The target is a single-stranded DNA-binding protein from Mycoplasmatota: MFNSVILIGRTVDDLKLITTETGLKTCRMTLACQRAFKNQETGEYETDFIPIQLWQVVAEAASQNVKKGSTVAVKARLVSRLVEAEGIKLRNIEVVGERVIFINLKSEENE

The starting binder is a 113-residue nanobody: EVQLVESGGGVVQPGGSLRLSCVASRIYYTLYMVAWYRQTPGNQRDWLATIIEDGSSAYADSVKGRFTVSRDNAKNTVYLQMNSLRPEDTALYYCRDVFNNYWGQGTLVTVSS

This is the structural model for those sequences.
Amino acid sequence: MFNSVILIGRTVDDLKLITTETGLKTCRMTLACQRAFKNQETGEYETDFIPIQLWQVVAEAASQNVKKGSTVAVKARLVSRLVEAEGIKLRNIEVVGERVIFINLKSEENE
Amino acid sequence: EVQLVESGGGVVQPGGSLRLSCVASRIYYTLYMVAWYRQTPGNQRDWLATIIEDGSSAYADSVKGRFTVSRDNAKNTVYLQMNSLRPEDTALYYCRDVFNNYWGQGTLVTVSS
Repeated sequence: MFNSVILIGRTVDDLKLITTETGLKTCRMTLACQRAFKNQETGEYETDFIPIQLWQVVAEAASQNVKKGSTVAVKARLVSRLVEAEGIKLRNIEVVGERVIFINLKSEENE
Repeated sequence: EVQLVESGGGVVQPGGSLRLSCVASRIYYTLYMVAWYRQTPGNQRDWLATIIEDGSSAYADSVKGRFTVSRDNAKNTVYLQMNSLRPEDTALYYCRDVFNNYWGQGTLVTVSS
């Protein structure tokens, strides 16, 4: 069983910790991850914006430490998620963060 | 944090048309599965239509044939085209990201002579 994703990138927003109806803590962290290759038509490196779902202690730690613009590394897994509602269904892939490593924490510019 | 933002509501006469728009408050956020709802005072929200990223859509019987949901993926925007409006269509209209359960604050539609 091999299901592992490793990402390094900058956070694009501050994190908001939410508690679900069942008491689980979660937050969504989007990373800006620059591609390793130039786009041949533009000559520029492109950026992928990868949303990562964090749960429980991982979400709590990230929400307390990560500010917009922080550089983090994430060990994650891919999960398949089916949402079926209102006469239609959508299967999509989610990235679930298992461990977040704080490489360069951004603080607010002040004083 | 991500929020949805509806726009395009207003006052129209019966038989008129309006097009509502729904966008995310963050430019990097992709709208995968969006549904439209409406609510009148004292009632629960009613589902109207849903669209997913490939354009597939579903409609409530009450609006089928009069309302059309669509999307412009280049603008990351979802639309609700409402035709042949009736006074009973007067409501607060919401868009919802069903996949991640984000709601907008709503846009008011009033159909009156």

The site lies mainly on the target's strands, with hydrophobic V83, I88 and L90 near acidic loop residue E86, and a second patch around V12, D13, R28, T30 and F49. Numbering is sequential along each chain, with no antibody scheme. All structures here were modelled, and every effect on binding was predicted by scoring those models rather than measured. Each mutant was made from the best design so far, called the parent.

## Mutant 1: Y29N

The binder's Y29, in CDR1, only grazed target R28. Y29N was inferior by the score, and no reliable pose emerged. So faint a contact does not explain the loss, though the ring may have supported the loop's shape.

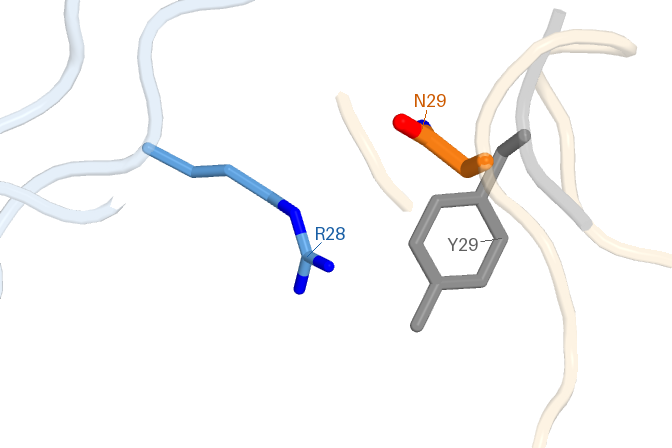
Y29N beside target R28, with the old side chain gray, the new one orange and target residues blue. Dashes in these pictures mark polar contacts in a single prediction; a bond that most other predictions lack is treated as absent in the text.

## Mutant 2: I52W and E53D

In CDR2, I52 rested against target I88, while E53 brushed target L90. Changing both produced a design that underperformed badly in silico and could not be placed confidently. Tryptophan may have been too bulky, but the shorter acid could also have contributed.

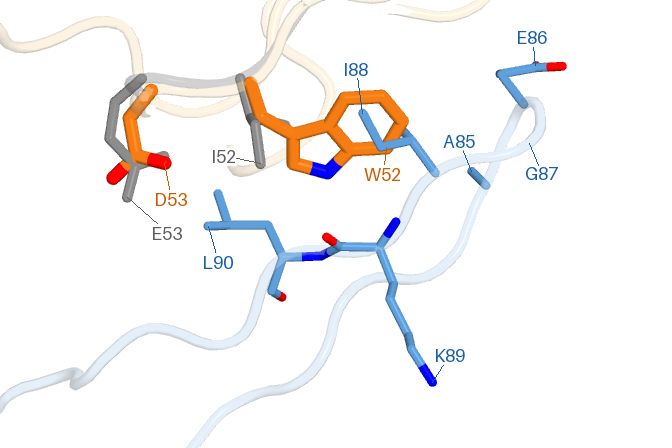
I52W and E53D, overlaid on the parent's pose, near target E86, I88 and L90.

## Mutant 3: S57T

S57 of CDR2 made marginal contact with target I88. With threonine there, the score was essentially unchanged. The extra methyl group brought no closer contact, and the parent was kept.

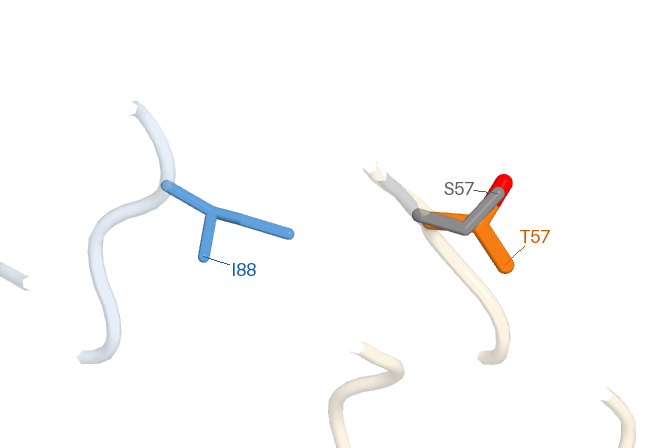
S57T beside target I88.

## Mutant 4: I52F

This change put an aromatic ring in place of the isoleucine lying against target I88. The mutant was far inferior by the score, with no dependable pose. Here position 52 was isolated, and the likely lesson is that a large, rigid ring fits poorly beside I88.

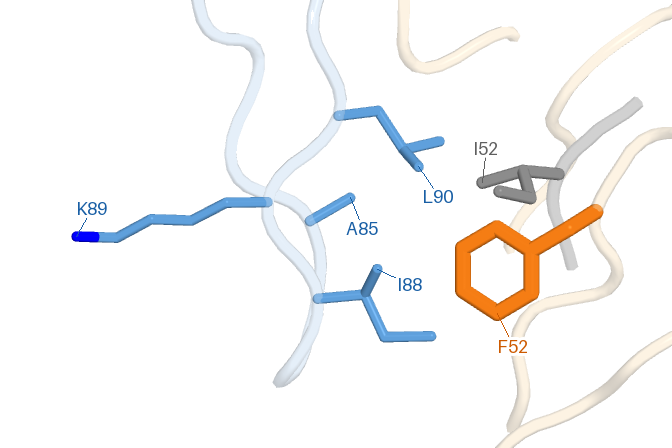
I52F near target A85, I88, K89 and L90.

## Mutant 5: T50A

T50, another CDR2 residue, also leaned on target I88. Trimming it to alanine made the design underperform by a wide margin in silico, and its placement became uncertain. Alanine lacks threonine's branch and hydroxyl, so it probably left the space beside I88 underfilled.

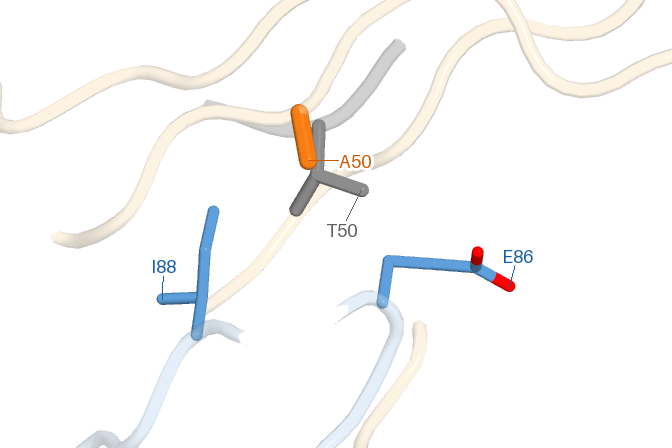
T50A near target E86 and I88.

## Mutant 6: S57K

Lysine replaced the serine that skimmed target I88. Mutant and parent scored about level, so the parent stayed. K57 scarcely reached I88 either, suggesting a peripheral position that accepts extra length and charge.

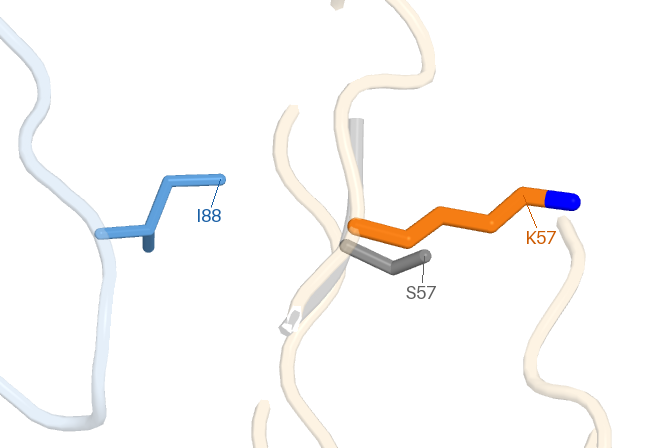
S57K beside target I88.

## Mutant 7: Y32K and S57T

Y32 in CDR1 lightly touched target L90 and N92, and S57 did the same with target I88. The double mutant outperformed the parent in silico, and both changes were carried forward. K32 lay against N92 and hydrogen-bonded to it, while T57 remained marginal. Since S57T alone had been neutral, the lysine was the likelier contributor, its flexible chain bringing a donor to the target's amide.

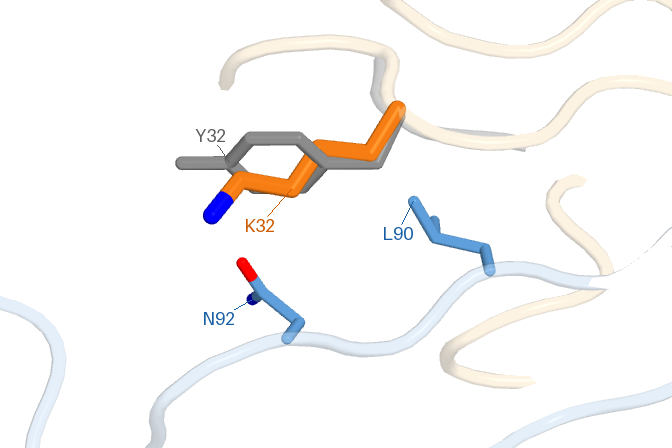
Y32K near target L90 and N92.

## Mutant 8: Y28T and N100Y

The binder's Y28 covered target V12, D13, T30 and F49 and hydrogen-bonded to D13. N100, in CDR3, hydrogen-bonded to target R28. By the score, this mutant was greatly inferior, and it had no convincing pose. Threonine probably could not span the tyrosine's patch, and tyrosine at 100 may have disrupted the bond to R28, but the two effects cannot be separated.

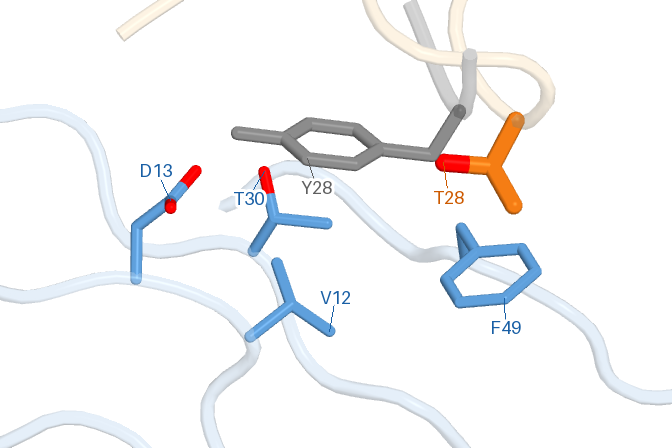
Y28T, overlaid on the parent's pose, near target V12, D13, T30 and F49.

## Mutant 9: I52W and N100W

Tryptophans replaced I52, which in this parent contacted target I88 and L90, and N100, the partner of target R28. The pair underperformed severely in silico, leaving the binding mode unresolved. Crowding at 52 would fit the earlier aromatic changes, so this says little about N100W itself.

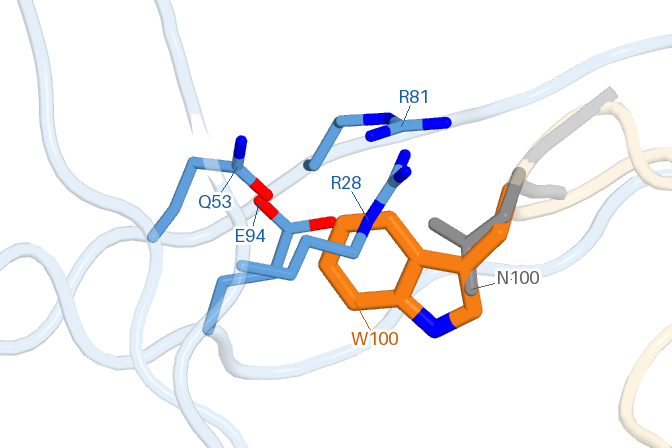
N100W, overlaid on the parent's pose, near target R28, Q53, R81 and E94.

## Mutant 10: I52L and F99V

I52 sat against target I88 and L90. F99, in CDR3, spread across target R81, V83, L90, N92 and E94, with a backbone hydrogen bond to R81. The combination was superior by the score and became the parent.

L52 kept the I88 contact, while V99 retained only the backbone bond. The binder's V98 now met target V83, and K32 stopped pressing against target N92, though their hydrogen bond survived. Smaller or differently branched side chains may have let the loops settle more comfortably, but neither change was tested alone.

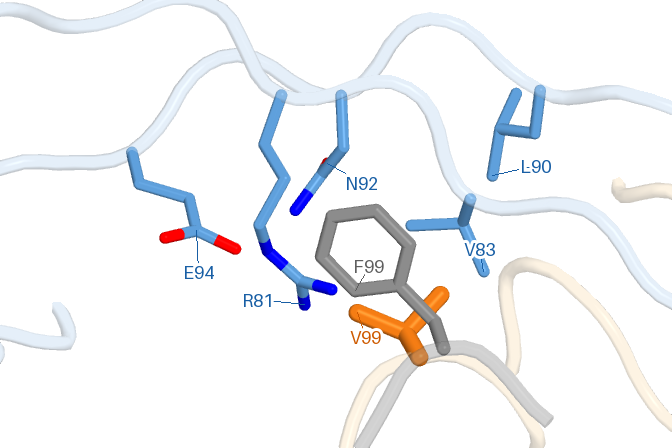
F99V near target R81, V83, L90, N92 and E94.

## Mutant 11: L52N and Y102P

L52 contacted target I88, and Y102 in CDR3 hydrogen-bonded to target R28. Together these changes underperformed in silico. N52 touched I88 and L90 and bonded to the backbone of target K89, which the binder's M33 also reached. P102, however, made no stable contact, and the V98 contact with target V83 and the V99 bond to target R81 both disappeared. Proline may have distorted CDR3, although a polar residue at 52 could also have carried a cost.

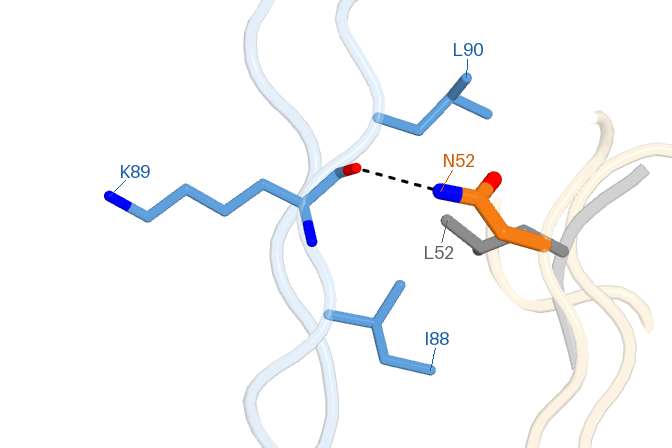
L52N near target I88, K89 and L90.

## Mutant 12: K32Y

This reversion removed the lysine that hydrogen-bonded to target N92. The score hardly moved, and K32 was retained. Y32 only brushed target L90 and N92, while the binder's Y37 gained a hydrogen bond to target E86 and V98 lost target V83. The lysine's bond thus appeared dispensable in this background, perhaps because other contacts compensated.

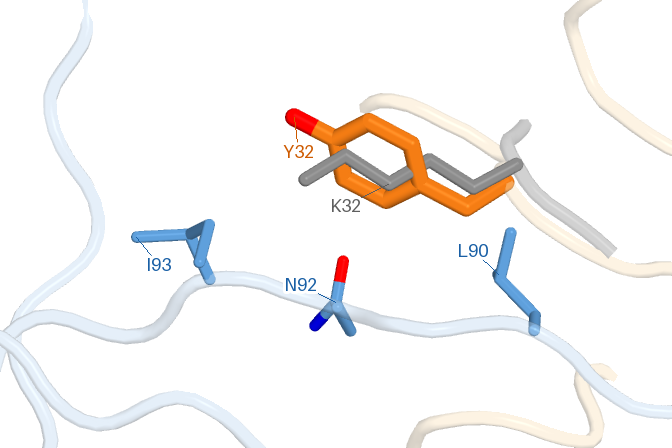
K32Y near target L90, N92 and I93.

## Mutant 13: V99I

V99 held target R81 through a backbone hydrogen bond. Isoleucine performed on a par with it in silico and was not adopted. I99 instead nestled against target V83, L90 and N92. The binder's Y37 and T50 gained hydrogen bonds to target E86, the latter through the target's backbone, while V98 lost V83. The gains and losses seem to have cancelled out.

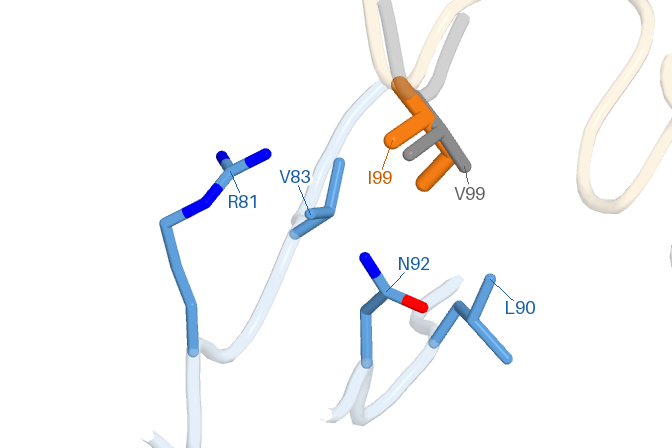
V99I near target R81, V83, L90 and N92.

## Mutant 14: L52I and V99E

L52 lay against target I88, and V99 made its backbone bond to target R81. This pairing proved inferior by the score. I52 still met I88, and E99 hydrogen-bonded to target N92 but sat close to target E94. The binder's V98 also lost target V83. Repulsion between the two glutamates is a plausible cause, though reverting position 52 may have mattered too.

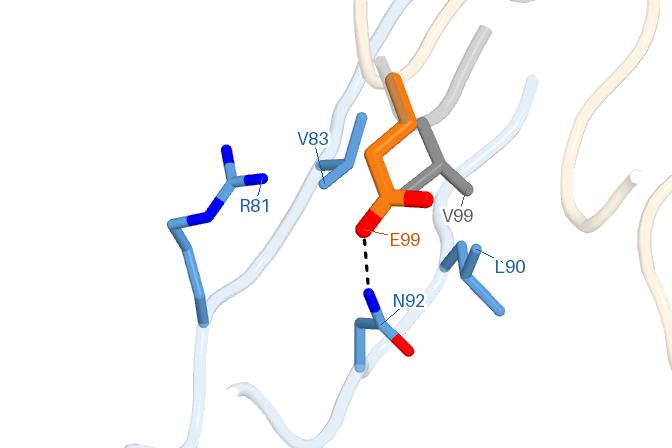
V99E near target R81, V83, L90 and N92.

## Mutant 15: M33F

M33 in CDR1 lay across target V83, I88 and L90. Phenylalanine outperformed it in silico and was carried forward. F33 kept those contacts and extended to target E84 and K89, while framework Y37 both rested on and hydrogen-bonded to target E86. A flat ring probably covered this hydrophobic surface more fully than a flexible methionine, and as a single change it can take the credit.

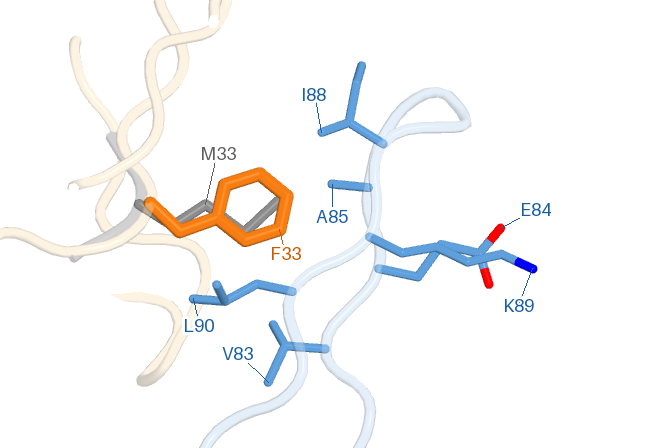
M33F near target V83, E84, I88, K89 and L90.

## Mutant 16: R26D and Y28G

The binder's R26 formed a salt bridge with target D13. Its Y28 hydrogen-bonded to the same aspartate and covered target V12, T30 and F49. The resulting design was markedly inferior by the score, so the parent stood.

D26 found a salt bridge with target R28, but the binder's N100 lost its bond to that arginine. G28 made only glancing contacts with target R28, T30, F49 and P51. The new ion pair probably could not repay the loss of the ring and both links to D13.

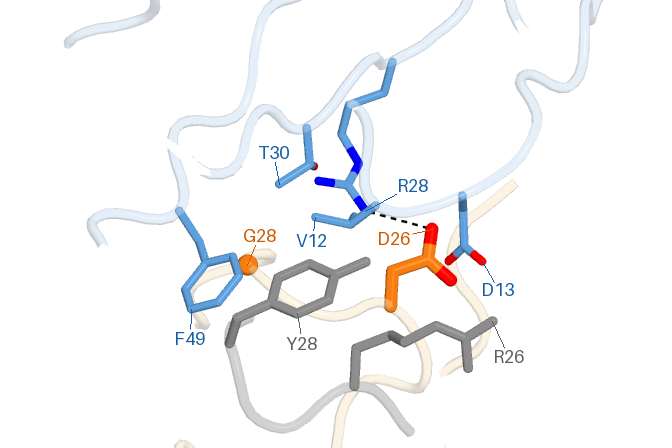
R26D and Y28G near target V12, D13, R28, T30 and F49.

## The resulting design

Mutant 15 was the best overall, carrying Y32K, M33F, I52L, S57T and F99V. It was far superior to the start by the score and had a confidently predicted interface, though whether it really binds is unknown.

Its sequence: EVQLVESGGGVVQPGGSLRLSCVASRIYYTLKFVAWYRQTPGNQRDWLATILEDGSTAYADSVKGRFTVSRDNAKNTVYLQMNSLRPEDTALYYCRDVVNNYWGQGTLVTVSS

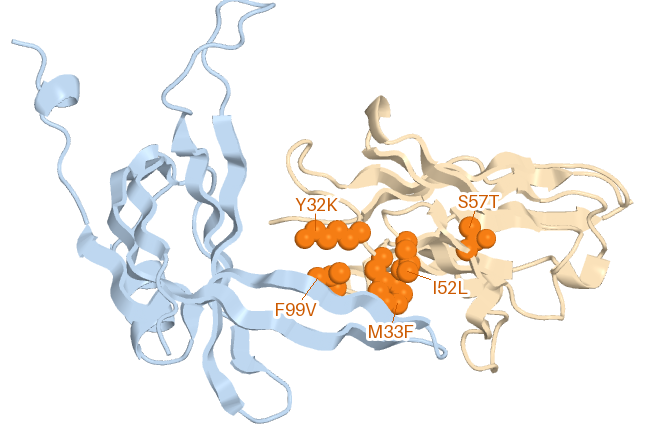
The final complex, with the target pale blue, the binder pale orange and side chains that differ from the start as orange spheres.

## What this target wants

The predictions favor close hydrophobic coverage of target V83, I88 and L90. On the binder, that means phenylalanine at 33, threonine at 50 and a medium aliphatic residue such as leucine at 52. W47 and A58 complete the setting around I88, V98 meets V83 and A85, and Y37 bonds to the target's E86.

At the second patch, they favor keeping the binder's R26 and Y28 against target D13 and its neighbors, and N100 against target R28, although these were only changed in pairs. Binder position 99 suits valine or isoleucine, 32 accepts lysine or tyrosine, and 57 is tolerant.

The clearest things to avoid are an aromatic at 52, alanine at 50 and asparagine in place of Y29. With less certainty, the models also disfavor a small residue at 28, a bulky one at 100, proline at 102 and an acid at 99, close to the target's E94.